Reading a minibinder's interface with a Kribbella NUDIX hydrolase

The target, a NUDIX hydrolase from Kribbella: MTDTPSALRHPGAADGERPRARHEYGVRIGAGAVLRPGATAAVLDGERLLLTRRSDNGEWCLPGGGIDPGERPAETAEREVLEETGLTVRATELLGVYSDPDIVVVYPDGNRVQILGVLFRAEIVAGTAGVSDEVTEIGWFTAAEAAELPVIANHVPLLPTAYGLAGPYFNRPA

The starting binder, 66 residues long: MENLSPIEKKFYKMSIKKKLKNAMRLEVEGINEEKAREIIEKEYELYKKQFGELPDLEEIYKEARR

Here is the predicted structure of the unmutated complex.
């Protein structure tokens, strides 16, 4: 495995692909959308959290994705970390659930989706994280560093819990 | 809200500003403008209420227009 310096970024490497989804924002616009289940993983190495950078908009996020039929949510989180980064992890703790009714994901086919996500703590079992075809970049960030990154809107409020700085995330009253 | 650490406050301010920016971009692009304005108003008031200060709307609009 070759670990090239962090400057190994593929300008335009995934740019031949069309944007897959966009976001709409509005008070409770999710009331008109379909719920889609997802799972994400918080993987810590010391005080640094694993984040992946999506190819479609250059924003960072917790590794994760949609739950496939036949999977338990913890299995989804483990699978997505493996697919996106090459790390084998085990989900060990439920950290929270998240669903923002003010955010709708609009897919190219016109489907309008509010994400219902489950966040897990996951521990590294094997492997070394590396760039994959599904992500443009990966990185390990302290909380202070992550606070300066362009993180996707659905995941920003999860970060204190993902870093172990706050209790379980399930709904933050205004 | 009163018990938030400095880094927690930073993340929650970041979260609100991100929603503001994304809604402002939709507004500027003319996509679902009325819905976008609803979220801008909601998040502006939330920021004010939670932190006792106003977000820098001019700066966020600049970022949204990029």
């Amino acid at each position: 495995m070759t670990d090239t310096p962090s400057a190994l970024r593929h300008p335009g490497a995934a740019d031949g692909e069309r944007p897959r989804a966009r976001h709409e924002y509005g008070v409770r616009i999710g009331a008109g959308a379909v719920l889609r289940p997802g799972a994400t993983a918080a993987v810590l190495d010391g005080e640094r959290l694993l984040l992946t950078r999506r190819s479609d908009n250059g924003e960072w996020c917790l590794p994760g994705g949609g739950i496939d039929p036949g999977e338990r949510p913890a299995e989804t989180a483990e699978r997505e970390v493996l697919e996106e980064t090459g790390l084998t992890v085990r989900a060990t703790e439920l950290l929270g659930v998240y669903s923002d009714p003010d955010i709708v994901v609009v897919y190219p086919d016109g489907n309008r989706v509010q994400i219902l996500g489950v966040l897990f703590r996951a521990e590294i079992v094997a492997g070394t994280a590396g760039v994959s075809d599904e992500v443009t970049e990966i990185g390990w960030f302290t909380a202070a560093e992550a606070a300066e990154l362009p993180v996707i809107a659905n995941h920003v409020p999860l970060l204190p819990t993902a870093y172990g700085l706050a209790g379980p995330y399930f709904n933050r009253p205004a | 809200m009163e018990n938030l650490s400095p880094i927690e406050k930073k993340f929650y301010k970041m979260s609100i500003k991100k929603k503001l920016k994304n809604a402002m971009r939709l507004e500027v692009e003319g996509i679902n403008e009325e819905k976008a304005r609803e979220i801008i108003e909601k998040e502006y008031e939330l920021y004010k209420k939670q932190f006792g200060e106003l977000p820098d709307l001019e700066e966020i609009y600049k970022e949204a227009r990029r």

The binder's first helix lies across a largely nonpolar target surface between Ala143 and Pro160, then reaches the target's acidic Glu59, Asp100 and Asp102. Its second helix meets target Tyr25 to Val27, Asp102 and the C-terminal tail. Every structure and outcome here is a computer prediction, with nothing measured experimentally. Each mutant is made from the best design so far, the incumbent, and compared with it.

Would Ser15Ala, in the first helix, hurt predicted binding?

Result: No, it is predicted to help greatly, and the mutant becomes the incumbent. Both side chains rest on target Val156 and Pro157. Alanine probably suits this nonpolar spot because it buries no hydroxyl, and it also favors helix formation.

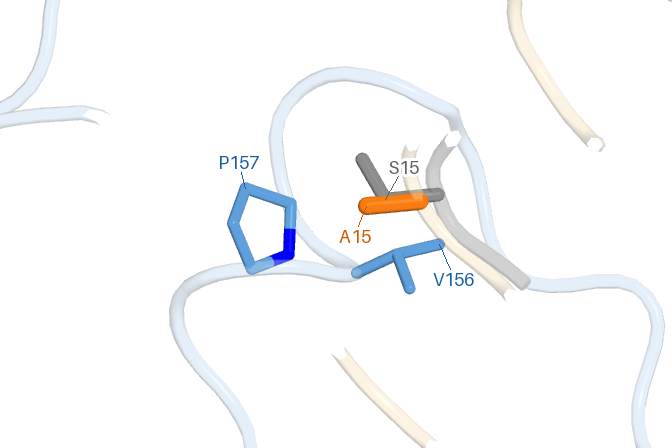
Ser15Ala beside target Val156 and Pro157, with the old side chain gray, the new one orange and target residues blue. Here and below, any dashes link polar atoms that lie close in one sampled model; a bond that most other predictions lack is treated as absent in the text.

Would Ile39Leu, in the second helix, be expected to raise or lower binding?

Result: Lower it sharply, most likely. Isoleucine packs against target Tyr25, Gly26, Val27 and Asp102, while the mutant has no reliable placement. Moving the side chain's branch may disturb the fit in this incumbent.

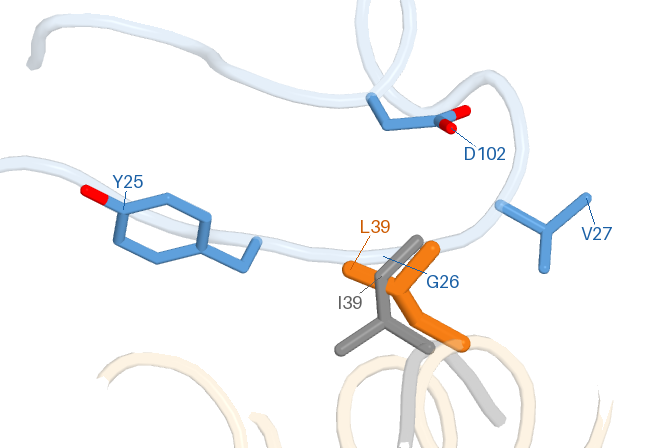
Ile39Leu with target Tyr25, Gly26, Val27 and Asp102.

Do Lys17Leu and Lys18Met in the first helix, with Gln50Tyr in the second, strengthen, weaken or preserve modelled binding?

Result: They weaken it greatly, by this estimate. Lys18 forms a salt bridge with target Glu59 and a hydrogen bond to the backbone of target Val151; methionine keeps only the packing on target Ala153. Tyr50 gains a hydrogen bond to the backbone of target Pro173, and position 17 makes no lasting contact. The lost lysine bonds are the likeliest cause.

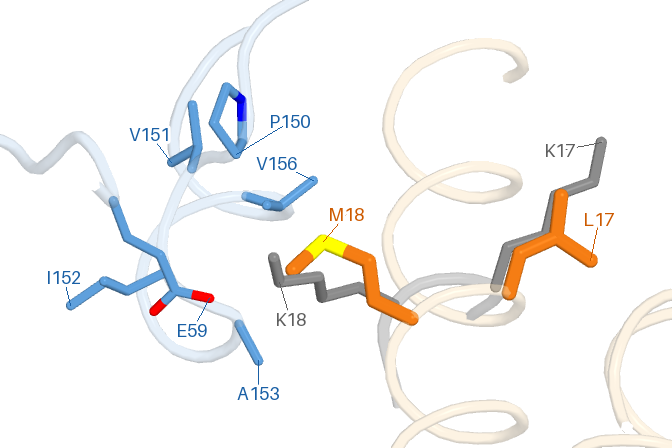
Lys18Met and Lys17Leu, with target Glu59, Val151 and Ala153.

Would Glu38Ala, in the second helix, hurt predicted binding?

Result: Yes, it is predicted to hurt badly. Either residue only grazes target Val27, so the contacts leave the drop unexplained.

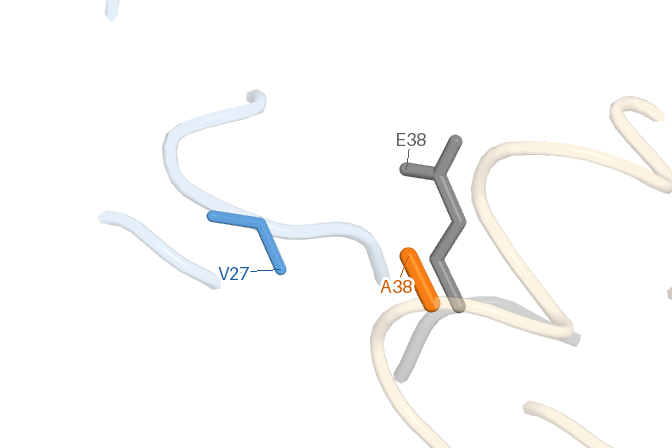
Glu38Ala beside target Val27.

Would Leu4Lys, in the opening loop, be expected to raise or lower binding alongside Ile39Leu and Gln50Tyr?

Result: Lower it steeply, most likely. Leu4 has no regular target partner, and the mutant's position is uncertain. Ile39Leu alone has the same effect, so the other mutations need not be responsible.

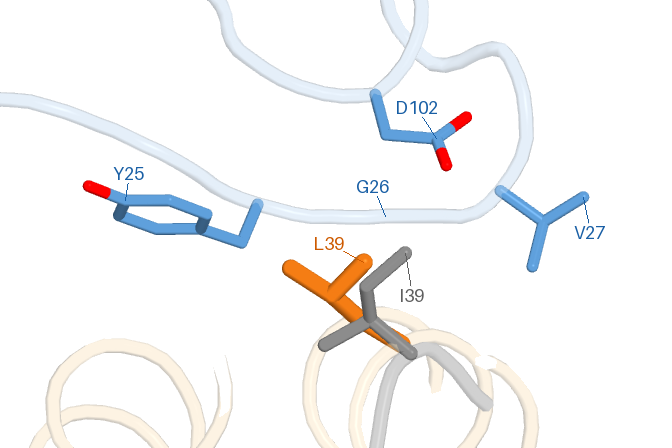
Ile39Leu, overlaid on the incumbent's pose, with target Tyr25 to Val27 and Asp102.

Does Met14Phe, in the first helix, strengthen, weaken or preserve computed binding?

Result: It weakens it greatly, by this estimate. Flexible methionine nestles among target Ala147, Val151 and Val156. No dependable complex emerges with phenylalanine, whose rigid ring may be too bulky.

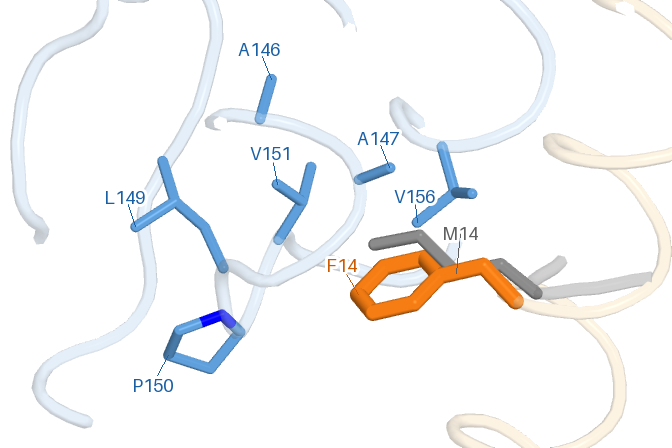
Met14Phe, overlaid on the incumbent's pose, with target Ala147, Val151 and Val156.

Would Lys18Met by itself hurt modelled binding?

Result: Yes, it is predicted to hurt severely, leaving the docking uncertain. Methionine has similar length but no charged amine, suggesting that the bonds to target Glu59 and Val151 anchor this helix.

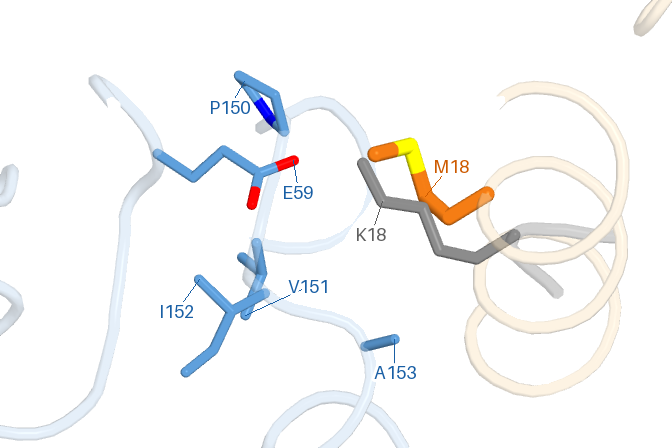
Lys18Met with target Glu59, Val151 and Ala153.

Would Phe11Leu, in the first helix, be expected to raise or lower binding?

Result: Lower it a great deal, most likely. Phenylalanine spans target Ala143, Ala146, Ala147, Leu159 and Pro160. Leucine no longer reaches Ala143 or Ala146, so being nonpolar seems insufficient without the size to fill the pocket.

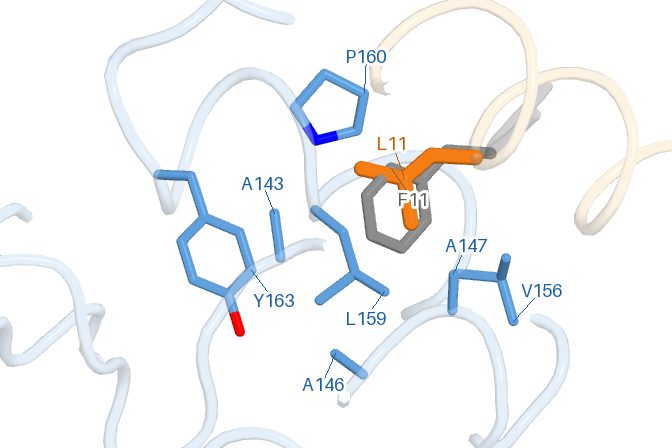
Phe11Leu among target Ala143, Ala146, Ala147, Leu159 and Pro160.

Does Phe11Glu strengthen, weaken or preserve predicted binding?

Result: It weakens it greatly, by this estimate, and the binder finds no settled position. Glutamate would both underfill that pocket and bring a charge into nonpolar surroundings.

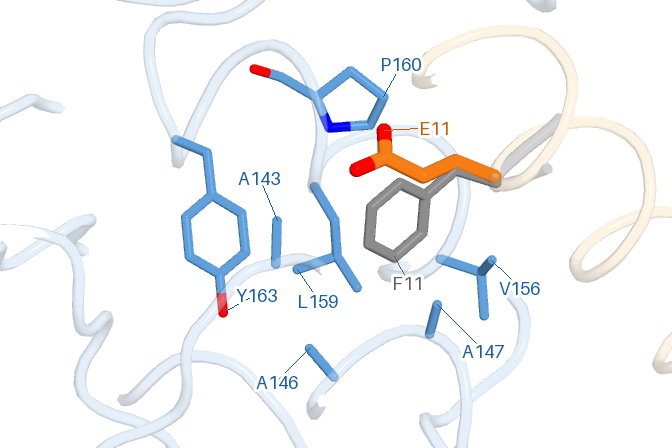
Phe11Glu, overlaid on the incumbent's pose, with target Ala143, Ala147, Leu159 and Pro160.

Would Glu38Ala, Ile39Leu and Gln50Tyr together hurt computed binding?

Result: Yes, they are predicted to hurt, though less than either of the first two alone. Ala38 packs on target Val27, Leu39 keeps isoleucine's partners, and Tyr50 rests on target Ala174. These contacts do not explain the loss, but the effects evidently do not simply add.

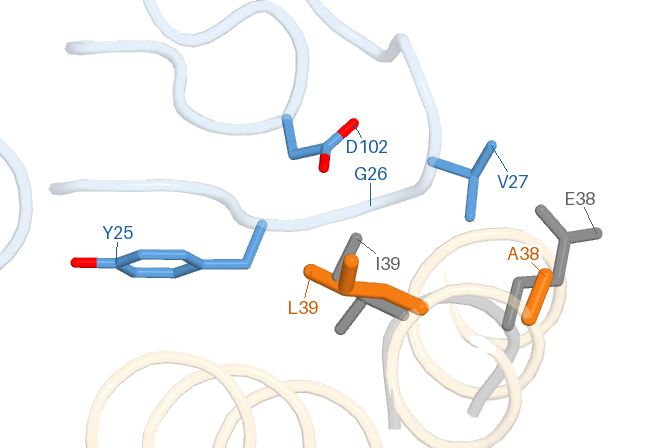
Ile39Leu and Glu38Ala with target Tyr25 to Val27 and Asp102.

Would Glu8Gly and Tyr12Met in the first helix, with Glu43Met in the second, be expected to raise or lower binding?

Result: Lower it sharply, most likely, with no trustworthy pose. The mutations remove the Tyr12 ring from target Pro160 and Pro173 and the Glu43 salt bridge to target Arg172. Glycine may also loosen the helix, and the causes cannot be separated.

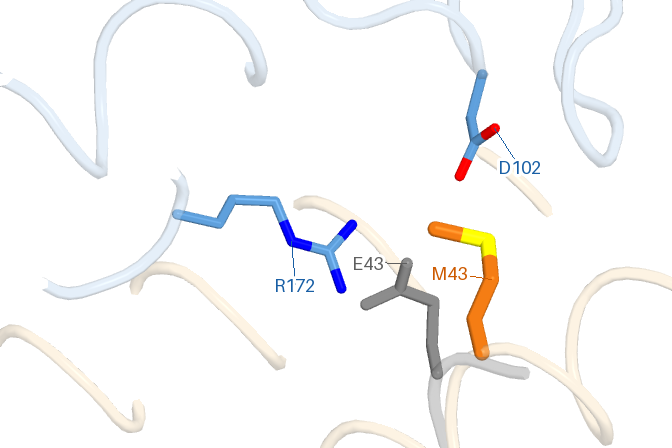
Glu43Met, overlaid on the incumbent's pose, with target Asp102 and Arg172.

Do Lys17Leu and Leu26Asn in the first helix, with Gln50Tyr, strengthen, weaken or preserve predicted binding?

Result: They strengthen it, by this estimate, and all three pass into the new incumbent. Asn26 keeps leucine's packing on target Glu24 and Tyr25 and adds a hydrogen bond to the backbone of the latter. Where glutamine only brushed the target's tail, Tyr50 bonds to the Pro173 backbone and packs on Ala174. Leu17 has no stable partner. The new bonds plausibly help, although neither is tested alone.

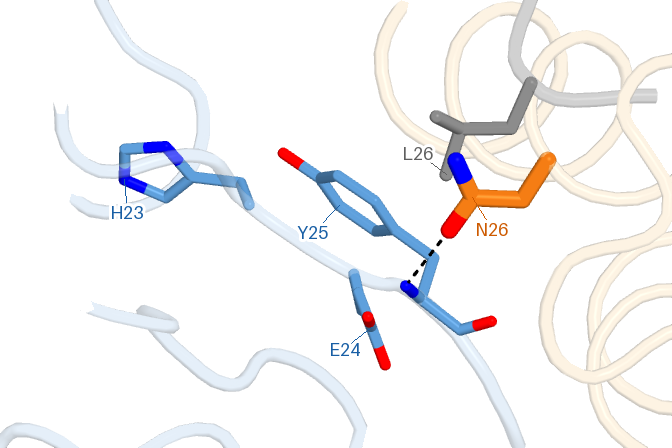
Leu26Asn beside target His23, Glu24 and Tyr25.

Would Glu38Ala hurt predicted binding in this incumbent?

Result: No, likely no real effect, and the incumbent stays. Both residues pack on target Val27. The same mutation was costly earlier, so its effect appears to depend on the rest of the binder.

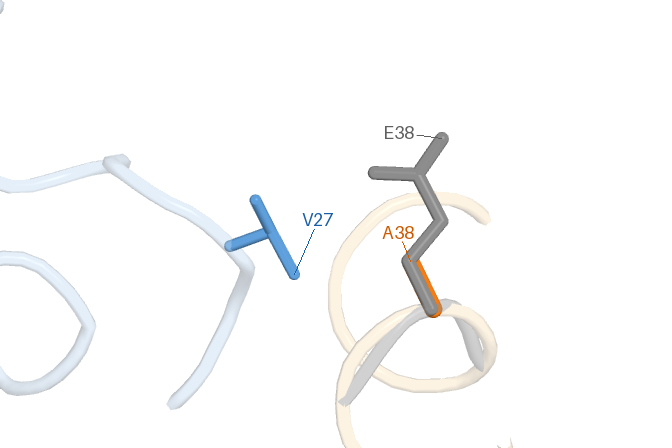
Glu38Ala against target Val27.

Would Arg25Lys, in the first helix, be expected to raise or lower binding alongside Glu38Ala and Ile39Leu?

Result: Raise it, most likely, and this mutant takes over as incumbent. Binder position 25 has no persistent contact, and positions 38 and 39 keep their partners. Elsewhere, binder Tyr12 gains packing on target Pro157 while a few other contacts lapse. The contacts give no clear reason for the gain, and no single mutation can claim it.

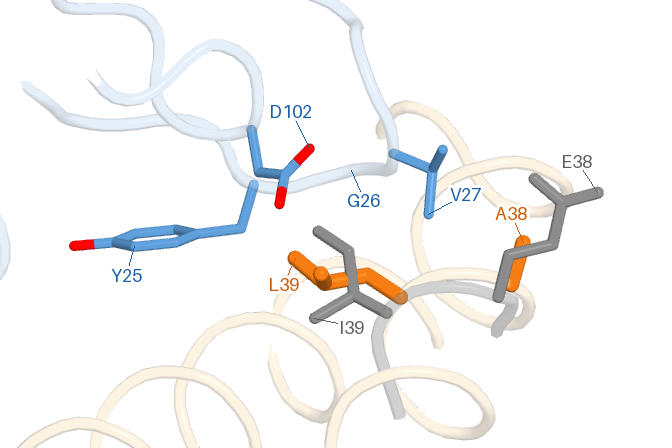
Ile39Leu and Glu38Ala beside target Tyr25, Gly26, Val27 and Asp102.

Does Leu39His strengthen, weaken or preserve modelled binding?

Result: It weakens it greatly, by this estimate. Histidine touches the same target residues, but binder Lys19 loses its salt bridge to target Asp102 and binder Tyr12 leaves target Pro157. A polar ring may sit poorly here and shift the neighboring helix.

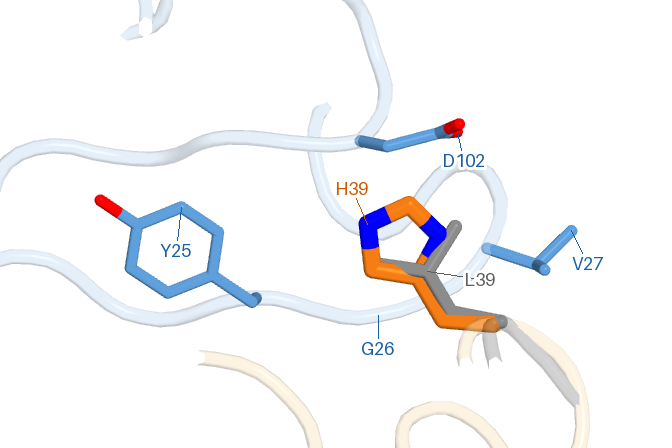
Leu39His with target Tyr25 to Val27 and Asp102.

Would Glu8Arg and Lys19Pro in the first helix, with Ala38Val in the second, hurt computed binding?

Result: Yes, they are predicted to hurt badly, and no convincing complex forms. Glu8 normally rests on target Pro160 and Ala38 on target Val27. Proline is the main suspect, since it removes the Lys19 salt bridges to target Asp100 and Asp102 and tends to break helices.

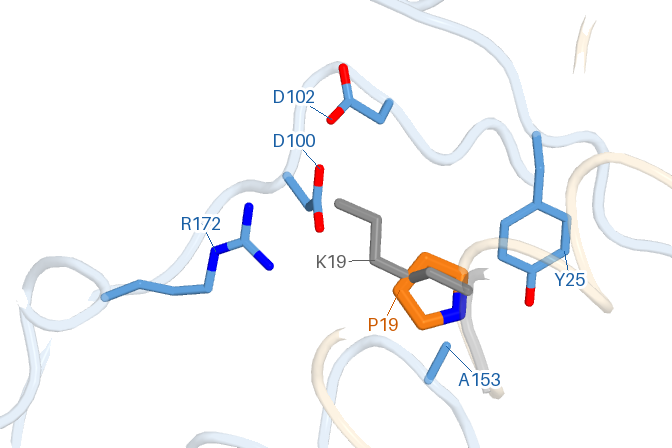
Lys19Pro, overlaid on the incumbent's pose, with target Asp100, Asp102 and Arg172.

Would Phe11Thr and Tyr12Phe, with Leu46Asp in the second helix, be expected to raise or lower binding?

Result: Lower it steeply, most likely, leaving the placement in doubt. Tyr12 lies against target Pro157 and Pro173, and Leu46 only skims target Arg172. Given the other mutants at position 11, losing that large ring could suffice to explain the drop.

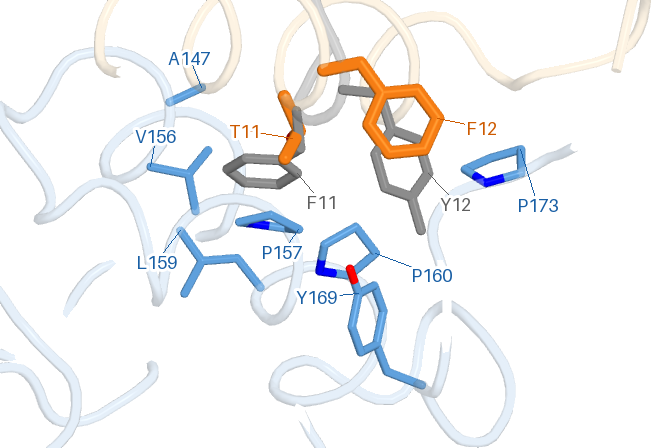
Phe11Thr and Tyr12Phe, overlaid on the incumbent's pose, with target Pro157, Leu159, Pro160 and Pro173.

Do Tyr12Trp, Leu46Met and Ile31Val, the last in the loop between the helices, strengthen, weaken or preserve predicted binding?

Result: They weaken it, by this estimate. Tryptophan loses tyrosine's hold on target Pro157 and Pro173, perhaps through its bulk, and binder Glu43 loses its salt bridge to target Arg172. Val31 still packs on target Glu24, and Met46 remains marginal.

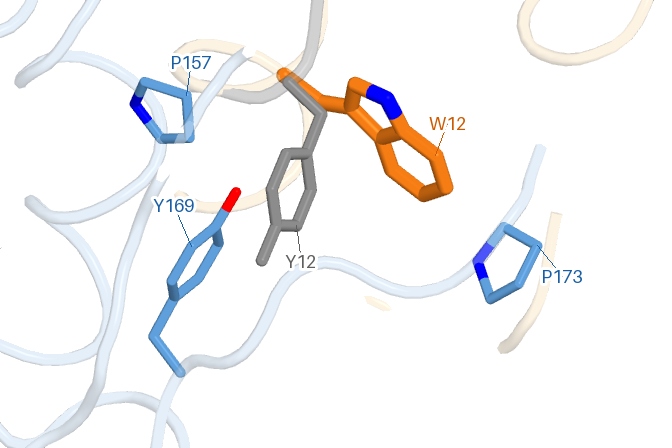
Tyr12Trp with target Pro157, Tyr169 and Pro173.

Would Ala36Val, in the second helix, hurt modelled binding?

Result: Yes, it is predicted to hurt. Both residues touch target Tyr25 and Gly26 only lightly. Farther away, binder Tyr12 leaves target Pro173, and binder Tyr50 replaces Lys49 in bonding to the backbone of target Ala174. Branched valine may nudge the helix, though the local contacts show no cause.

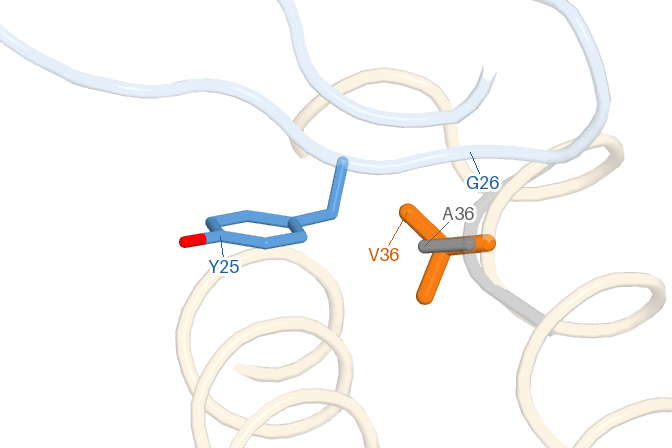
Ala36Val beside target Tyr25 and Gly26.

The best design carries Ser15Ala, Lys17Leu, Arg25Lys, Leu26Asn, Glu38Ala, Ile39Leu and Gln50Tyr. It has a confidently modelled interface and is predicted to bind far better than the starting binder.

Its sequence: MENLSPIEKKFYKMAILKKLKNAMKNEVEGINEEKARALIEKEYELYKKYFGELPDLEEIYKEARR

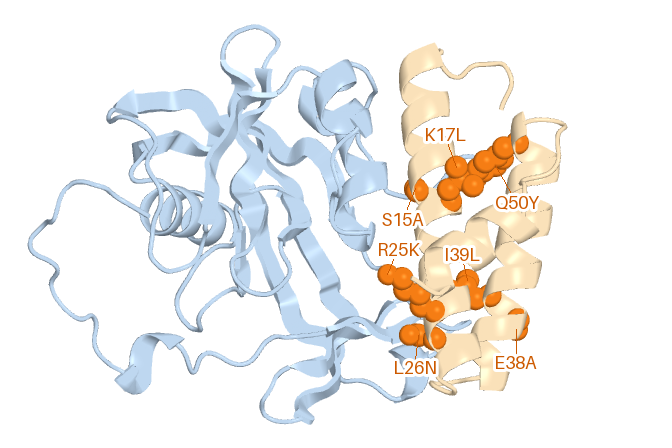
The final complex, with the target pale blue, the binder pale orange and the changed side chains as orange spheres.

The predictions favor a first helix fitted closely to the target's nonpolar surface: a large aromatic Phe11, a flexible Met14 and a small Ala15, with Tyr12 against the target's prolines. Beside these, they favor positive charge, with Lys18 reaching target Glu59 and the Val151 backbone, and Lys19 reaching target Asp100 and Asp102. At the edges, Asn26 and Tyr50 offer hydrogen bonds to the target's backbone, though their support comes from a combined mutant. Binder position 39 suits an aliphatic side chain, with isoleucine or leucine preferred according to the surrounding sequence.

The predictions argue against shrinking or charging position 11, a rigid ring at 14, an uncharged residue at 18, valine at 36 and histidine at 39. Less certainly, they discourage proline at 19 and tryptophan at 12.